Student: How does a binder grip a helical surface where leucines, a phenylalanine and small alanines lie among charged side chains? It has to cover the greasy parts without leaving buried charges unpaired. The target is a DUF3077 domain-containing protein from Pseudomonas, and the binder is a 94-residue minibinder that meets it with two helices.

Target sequence: MSDVKLNALSATHYYNGDDRAKRIIAVSAALELIASRASSADSVHLEQEFDNLNKYADQIQAAIQQR

Starting binder: SEEEEEEKAFEKELIKIYKNEKKRLKKIFKKLKKKLKKRLKALESSEGAKSASGKAKIKRIKSLLRMLESLEEAYEELVEELIAEVEEELEALQ

Predicted structure:
């Protein structure tokens, strides 16, 4: 049941949204990963993580499209 | 018609999904800005704040905070554009 709910939301955003919606979803996922890692450490590495934000979003989009 | 009602329901759900995404983005940006502001305050209070190295770190965090505010504005505006486009389409369906 929880897998169906999450898959439906992700599929709706990805398949029915335009390229802008797909980018927002990827950026949000990348930012959430960065925020999660920042929660476990109070470090200067946050600066590097933000510099890599677009790279992380690109990698997320590529991984989804490769399927 | 039944097809029109299904399309209206889908578009209403899409608006809800985009509004939830906007809310998620606000929370994520708030959390990240809070952590960077905390780091900035610590650096500004430190013994090394006046050194060339300390000044460079402070400048870099301030630059990142400006970047985060620009990103937040850009992505929230983009989500608002997506919502407005779906709302216009929904209004046309009556």
């Amino acid at each position: 049941m929880s897998d169906v709910k999450l898959n439906a939301l992700s599929a709706t955003h990805y398949y029915n949204g335009d390229d802008r919606a797909k980018r927002i979803i990827a950026v949000s996922a990348a930012l959430e990963l960065i925020a999660s890692r920042a929660s476990s450490a109070d470090s200067v590495h946050l600066e590097q993580e933000f510099d890599n934000l677009n790279k992380y979003a690109d990698q997320i989009q590529a991984a989804i499209q490769q399927r | 018609s039944e097809e029109e009602e299904e399309e209206k329901a889908f578009e209403k759900e899409l608006i809800k999904i985009y509004k939830n995404e906007k809310k998620r983005l606000k929370k994520i940006f708030k959390k990240l800005k809070k952590k960077l502001k905390k780091r900035l305050k610590a650096l500004e209070s430190s013994e090394g704040a006046k050194s060339a190295s300390g000044k460079a770190k402070i400048k870099r965090i301030k630059s990142l905070l400006r970047m985060l505010e620009s990103l937040e504005e850009a992505y929230e505006e983009l989500v608002e554009e997506l919502i407005a486009e779906v709302e216009e389409e929904l209004e046309a369906l009556q």

Tutor: All the structures and effects on binding here are computed estimates, untested by experiment.

Student: Take Y18D, E21N and I28V, in the binder's first helix. Y18 grazes target A21, E21 touches target I24 and hydrogen-bonds to S28, and I28 rests on target L31 and E32. Do these changes help or hurt?

Tutor: They are predicted to help, making this variant the current lead. The pose shifts: D18 hydrogen-bonds to target H13, N21 only skims target S10, and V28 keeps its predecessor's partners. The new hydrogen bond may contribute, but the changes arrive together.

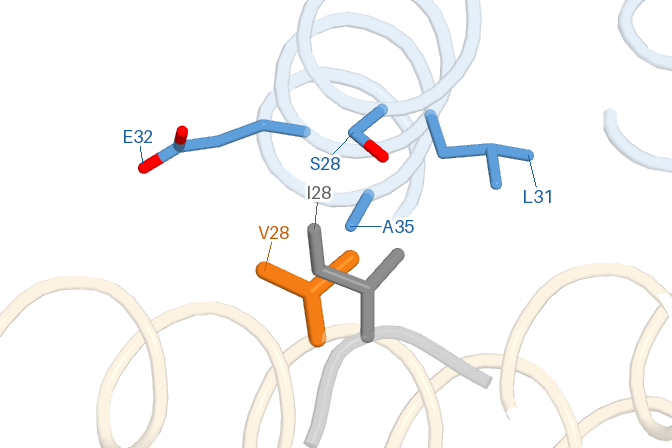
I28V beside target S28, L31, E32 and A35, with the old side chain gray, the new one orange and target residues blue. Dashes in these pictures mark polar contacts in a single prediction; the text follows the consensus of the predictions, so the two can differ.

Student: What about L32Y, R60Y and E77I? L32 lies against target L31, A35 and F50. In the second helix, R60 contacts target E47 and forms a salt bridge with D51, while E77 has no steady partner. Is the target held more firmly?

Tutor: No, far less firmly in the prediction, so the current lead stays. No reliable pose emerges. Tyrosine may crowd the leucine's hydrophobic site, and losing the arginine's charge could also cost something.

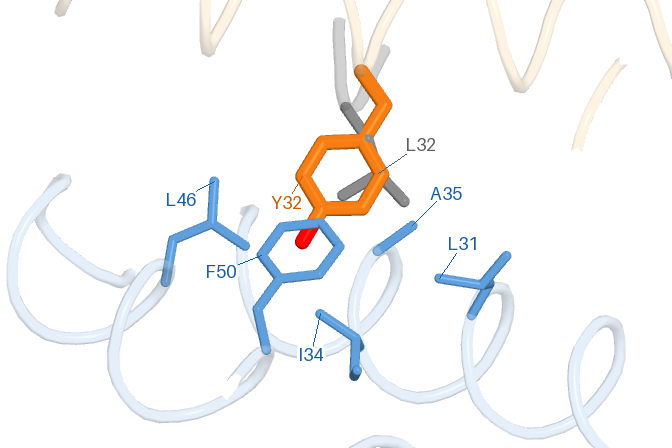
L32Y laid onto the earlier design's pose, near target L31, A35 and F50.

Student: How would D18E alone affect the interaction, given that D18 hydrogen-bonds to target H13?

Tutor: It is expected to weaken it, so D18 stays. E18 merely brushes target L9 and S10, and binder L14 also loses target H13. The charge is unchanged, so the extra methylene probably puts the carboxylate in the wrong place.

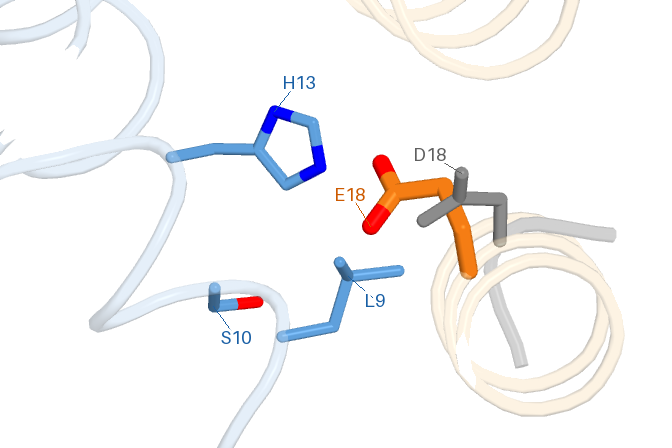
D18E with target L9, S10 and H13.

Student: Consider E13A, F29M and A74I. E13 grazes target L9, F29 rests on target L31, and A74 skims target R20 and I24. Do they help or hurt?

Tutor: They hurt predicted binding and are dropped. A13 has no steady partner, M29 keeps target L31, and I74 meets target I24. However, binder V28 and L32 lose target L31, which suggests looser central packing.

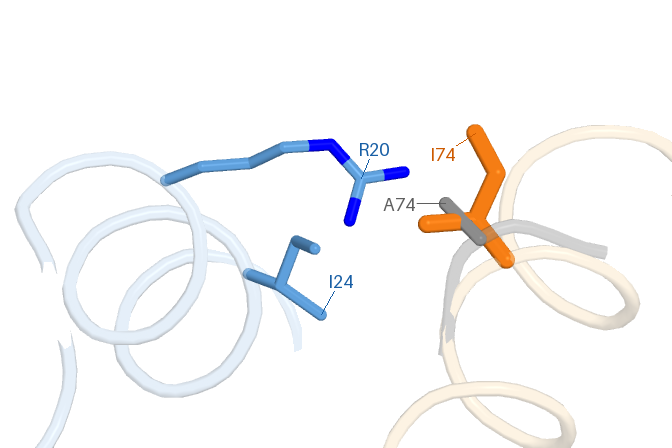
A74I with target R20 and I24.

Student: R60E, E77P and L78F all fall in the second helix. R60 pairs with target D51, E77 lacks a steady contact, and L78 covers target A21 and I24. Does this variant bind more firmly than the current lead?

Tutor: No, predicted binding is far weaker, with no dependable pose, and it is set aside. Glutamate may repel target E47 and D51, and proline, lacking a backbone amide hydrogen, may disrupt the helix. Neither effect can be separated from the phenylalanine's added bulk.

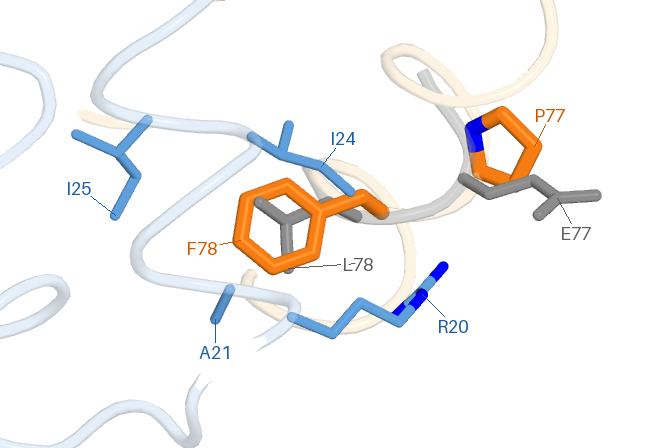
L78F and E77P with target R20, A21, I24 and I25.

Student: Binder I61 leans on target E47. What would I61L do to the interaction?

Tutor: Likely nothing, according to the model, so I61 stays. Leucine touches the same residue, and the position seems to accept either branching pattern.

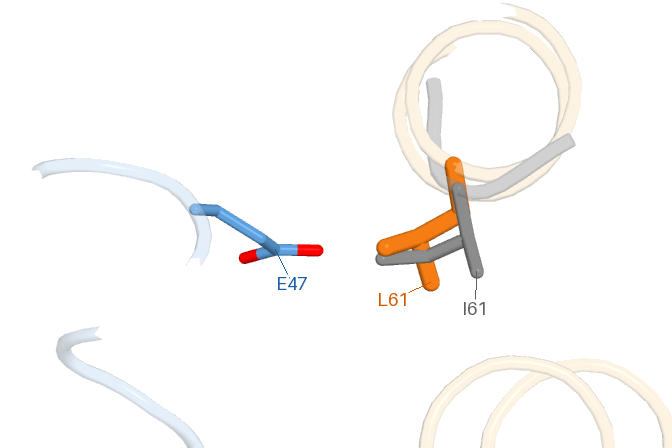
I61L with target E47.

Student: L25M and L64I alter one residue in each helix. L25 touches target S28, and L64 touches target F50. Is that helpful or harmful?

Tutor: Helpful, in the prediction, and both join the current lead. Each keeps its partner, while binder E13 and I17 gain contacts with target K5 and binder R60 loses a hydrogen bond to the target backbone. The local contacts don't explain the gain.

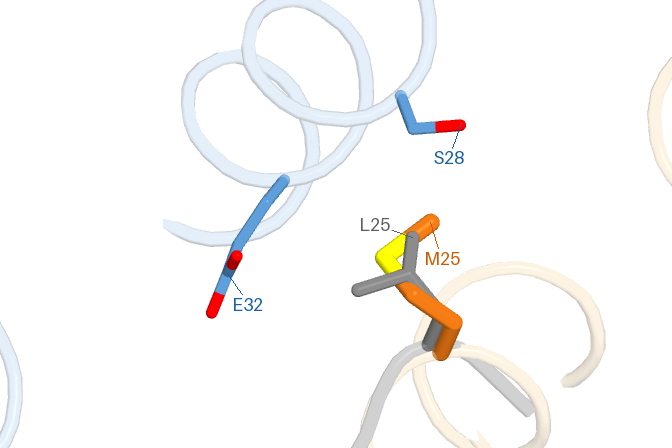
L25M with target S28 and E32.

Student: With L14M, R60K and A74K, is the grip firmer? L14 sits against target L9 and H13, R60 pairs with target D51, and A74 lightly touches target R20 and I24.

Tutor: No, the modelled grip is about as firm, and the current lead stands. M14 grazes target H13, and K74 grazes target I24. K60 preserves the salt bridge, suggesting that either positive side chain can serve there.

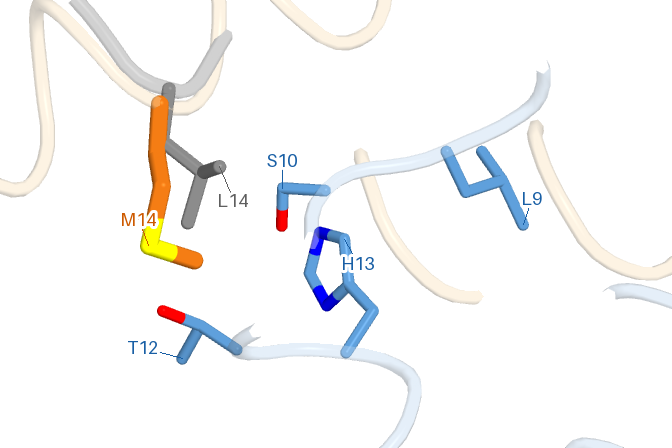
L14M with target L9, S10, T12 and H13.

Student: How would N21L, R39K and Y75V alter things? N21 skims target L6 and S10, R39 touches target S43 and pairs with E47, and Y75 covers target I24 and S28.

Tutor: They would weaken the computed interaction and aren't kept. K39 retains the salt bridge, but L21 finds no steady partner and V75 loses target S28. Binder L68 also loses target L31, and the contacts with target K5 go. Thinner packing is a plausible cause.

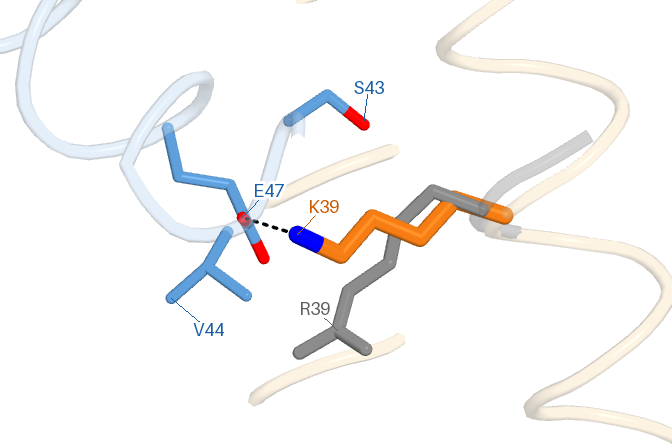
R39K with target S43, V44 and E47.

Student: Do R24L, L32Y and L68D help or hurt? R24 forms a salt bridge with target E32, L32 nestles among target L31, A35, L46 and F50, and L68 meets target L31 and F50.

Tutor: They hurt greatly in the prediction, leaving no trustworthy pose, so the current lead holds. The variant removes a charge pair, enlarges a central side chain and puts a carboxylate where hydrophobic groups meet. Any of these could be responsible.

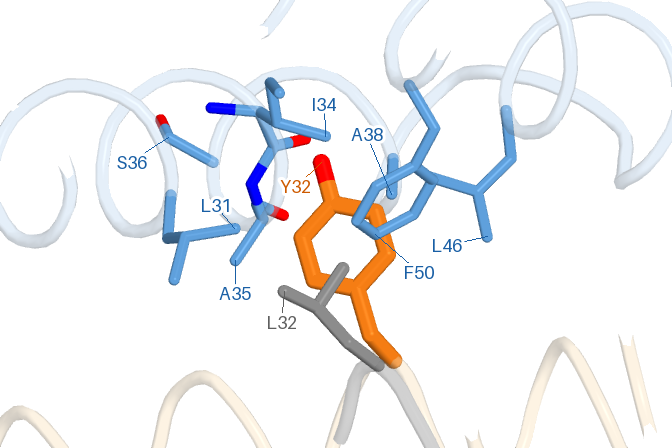
L32Y overlaid on the earlier design's pose, among target L31, I34, A35, L46 and F50.

Student: I'm curious whether K35L, A74D and V86S leave the target more firmly bound. K35 lies along target A38 and L46, A74 brushes target R20 and I24, and V86 grazes target H13.

Tutor: Yes, more firmly by prediction, and this becomes the current lead. L35 covers target A38, S40 and L46, D74 forms a salt bridge with target R20, and S86 has no steady contact. Leucine on a largely nonpolar patch and an acid beside arginine both make sense, and may outweigh the loss of contacts with target K5.

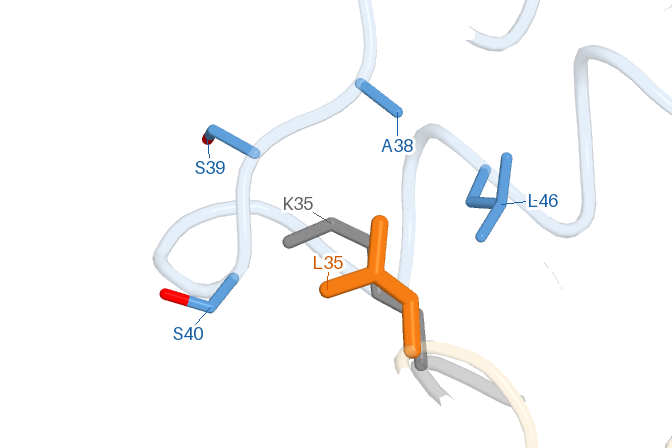
K35L with target A38, S39, S40 and L46.

Student: R39, in the first helix, touches target S43 and pairs with E47. How would R39A change the interaction?

Tutor: It is predicted to strengthen it, and A39 is carried forward. That salt bridge goes, but alanine fits against target A41 and S43. Binder L35 and K38 also reach target A41, and L32 gains target I34. The small side chain probably lets the helix settle closer.

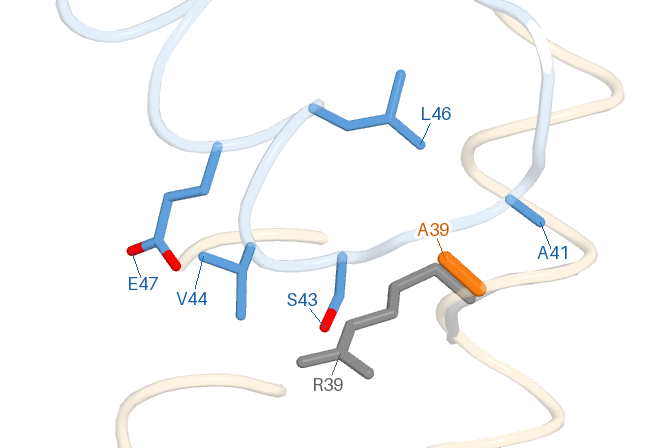
R39A with target A41, S43 and E47.

Student: Are M25Q, L32M and D74L a help or a hindrance? M25 touches target S28, L32 contacts target L31, I34, A35 and F50, and D74 pairs with target R20 while touching I24.

Tutor: A hindrance to modelled binding, so none is kept. Q25 adds a hydrogen bond to the backbone of target S28, M32 trades target L31 and I34 for A38, and L74 keeps only target I24. The altered packing, the missing salt bridge or both may be to blame.

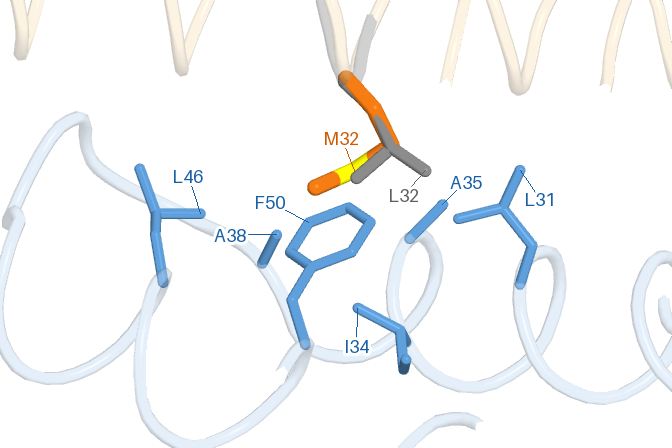
L32M with target L31, I34, A35, A38 and F50.

Student: L82, late in the second helix, rests on target H13. Does L82V tighten the hold?

Tutor: No, the expected hold is about the same, and L82 remains. Valine still reaches that histidine, so the extra length seems unimportant.

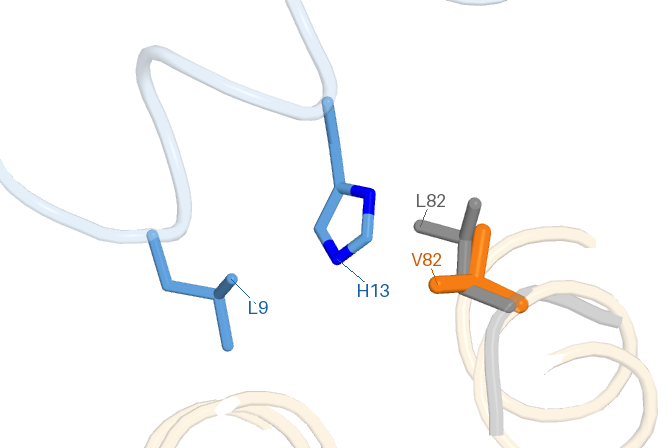
L82V with target L9 and H13.

Student: What effect would K38V, R60V and L68I have? K38 touches target A41, R60 touches target E47 and pairs with D51, and L68 spans target L31 and F50.

Tutor: They would weaken predicted binding, leaving the current lead in place. V38 keeps its contact, but V60 cannot pair with target D51, and I68 retains only target F50. Either loss could matter.

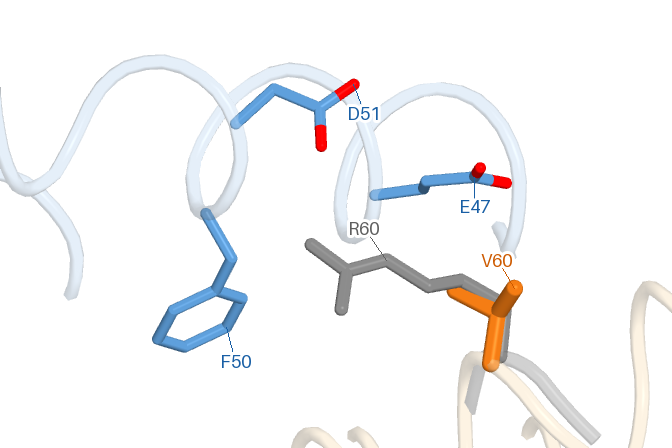
R60V with target E47, F50 and D51.

Student: Do L14Q, S53P and Y75F help or hurt? L14 skims target T12, S53 in the second helix has no steady partner, and Y75 rests on target S28.

Tutor: Neither, in the prediction, so the current lead is unchanged. Q14 grazes target L9 and H13, P53 makes no steady contact, and F75 keeps target S28. The tyrosine's hydroxyl appears dispensable.

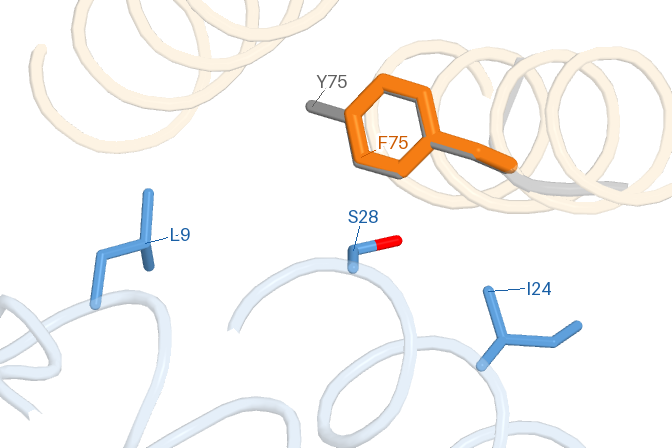
Y75F with target L9, I24 and S28.

Student: Which design comes out best overall?

Tutor: The one carrying Y18D, E21N, L25M, I28V, K35L, R39A, L64I, A74D and V86S, which is predicted to bind far better than the start.

Its sequence: SEEEEEEKAFEKELIKIDKNNKKRMKKVFKKLKKLLKKALKALESSEGAKSASGKAKIKRIKSILRMLESLEEDYEELVEELIAESEEELEALQ

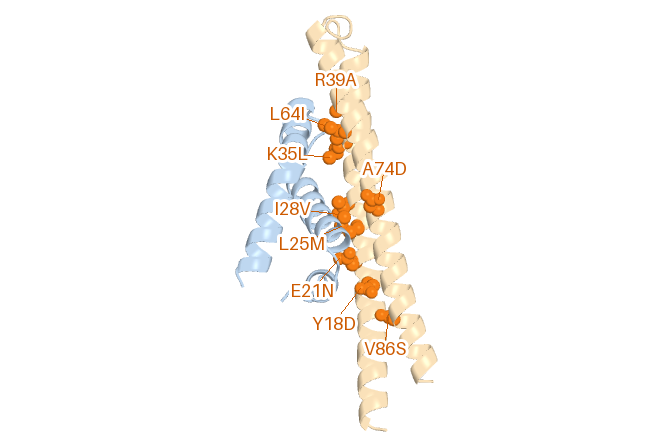
The whole final complex, with the target pale blue, the binder pale orange and side chains that differ from the start as orange spheres.

Student: So what does this target want from a binder?

Tutor: The predictions favor a hydrophobic center, with binder V28, F29, L32, L36, I64, L68 and L71 covering the patch around target L31, A35, L46 and F50. Beside the target loop holding A38 and A41, they favor a small residue at binder position 39, a benefit seen in isolation, and probably leucine at 35.

Around that center they favor matched polar partners. Binder D18 suits target H13 better than the longer glutamate does. Binder D74 and E77 pair with target R20, while binder R24, K57 and R60 meet target E32, E47 and D51, respectively. Binder positions 61, 75 and 82 tolerate similar nonpolar side chains.

The predictions argue against tyrosine or methionine at binder position 32, losing the positive charge at 60, an acid at 68 and proline at 77, though each of those warnings comes from variants with several changes at once.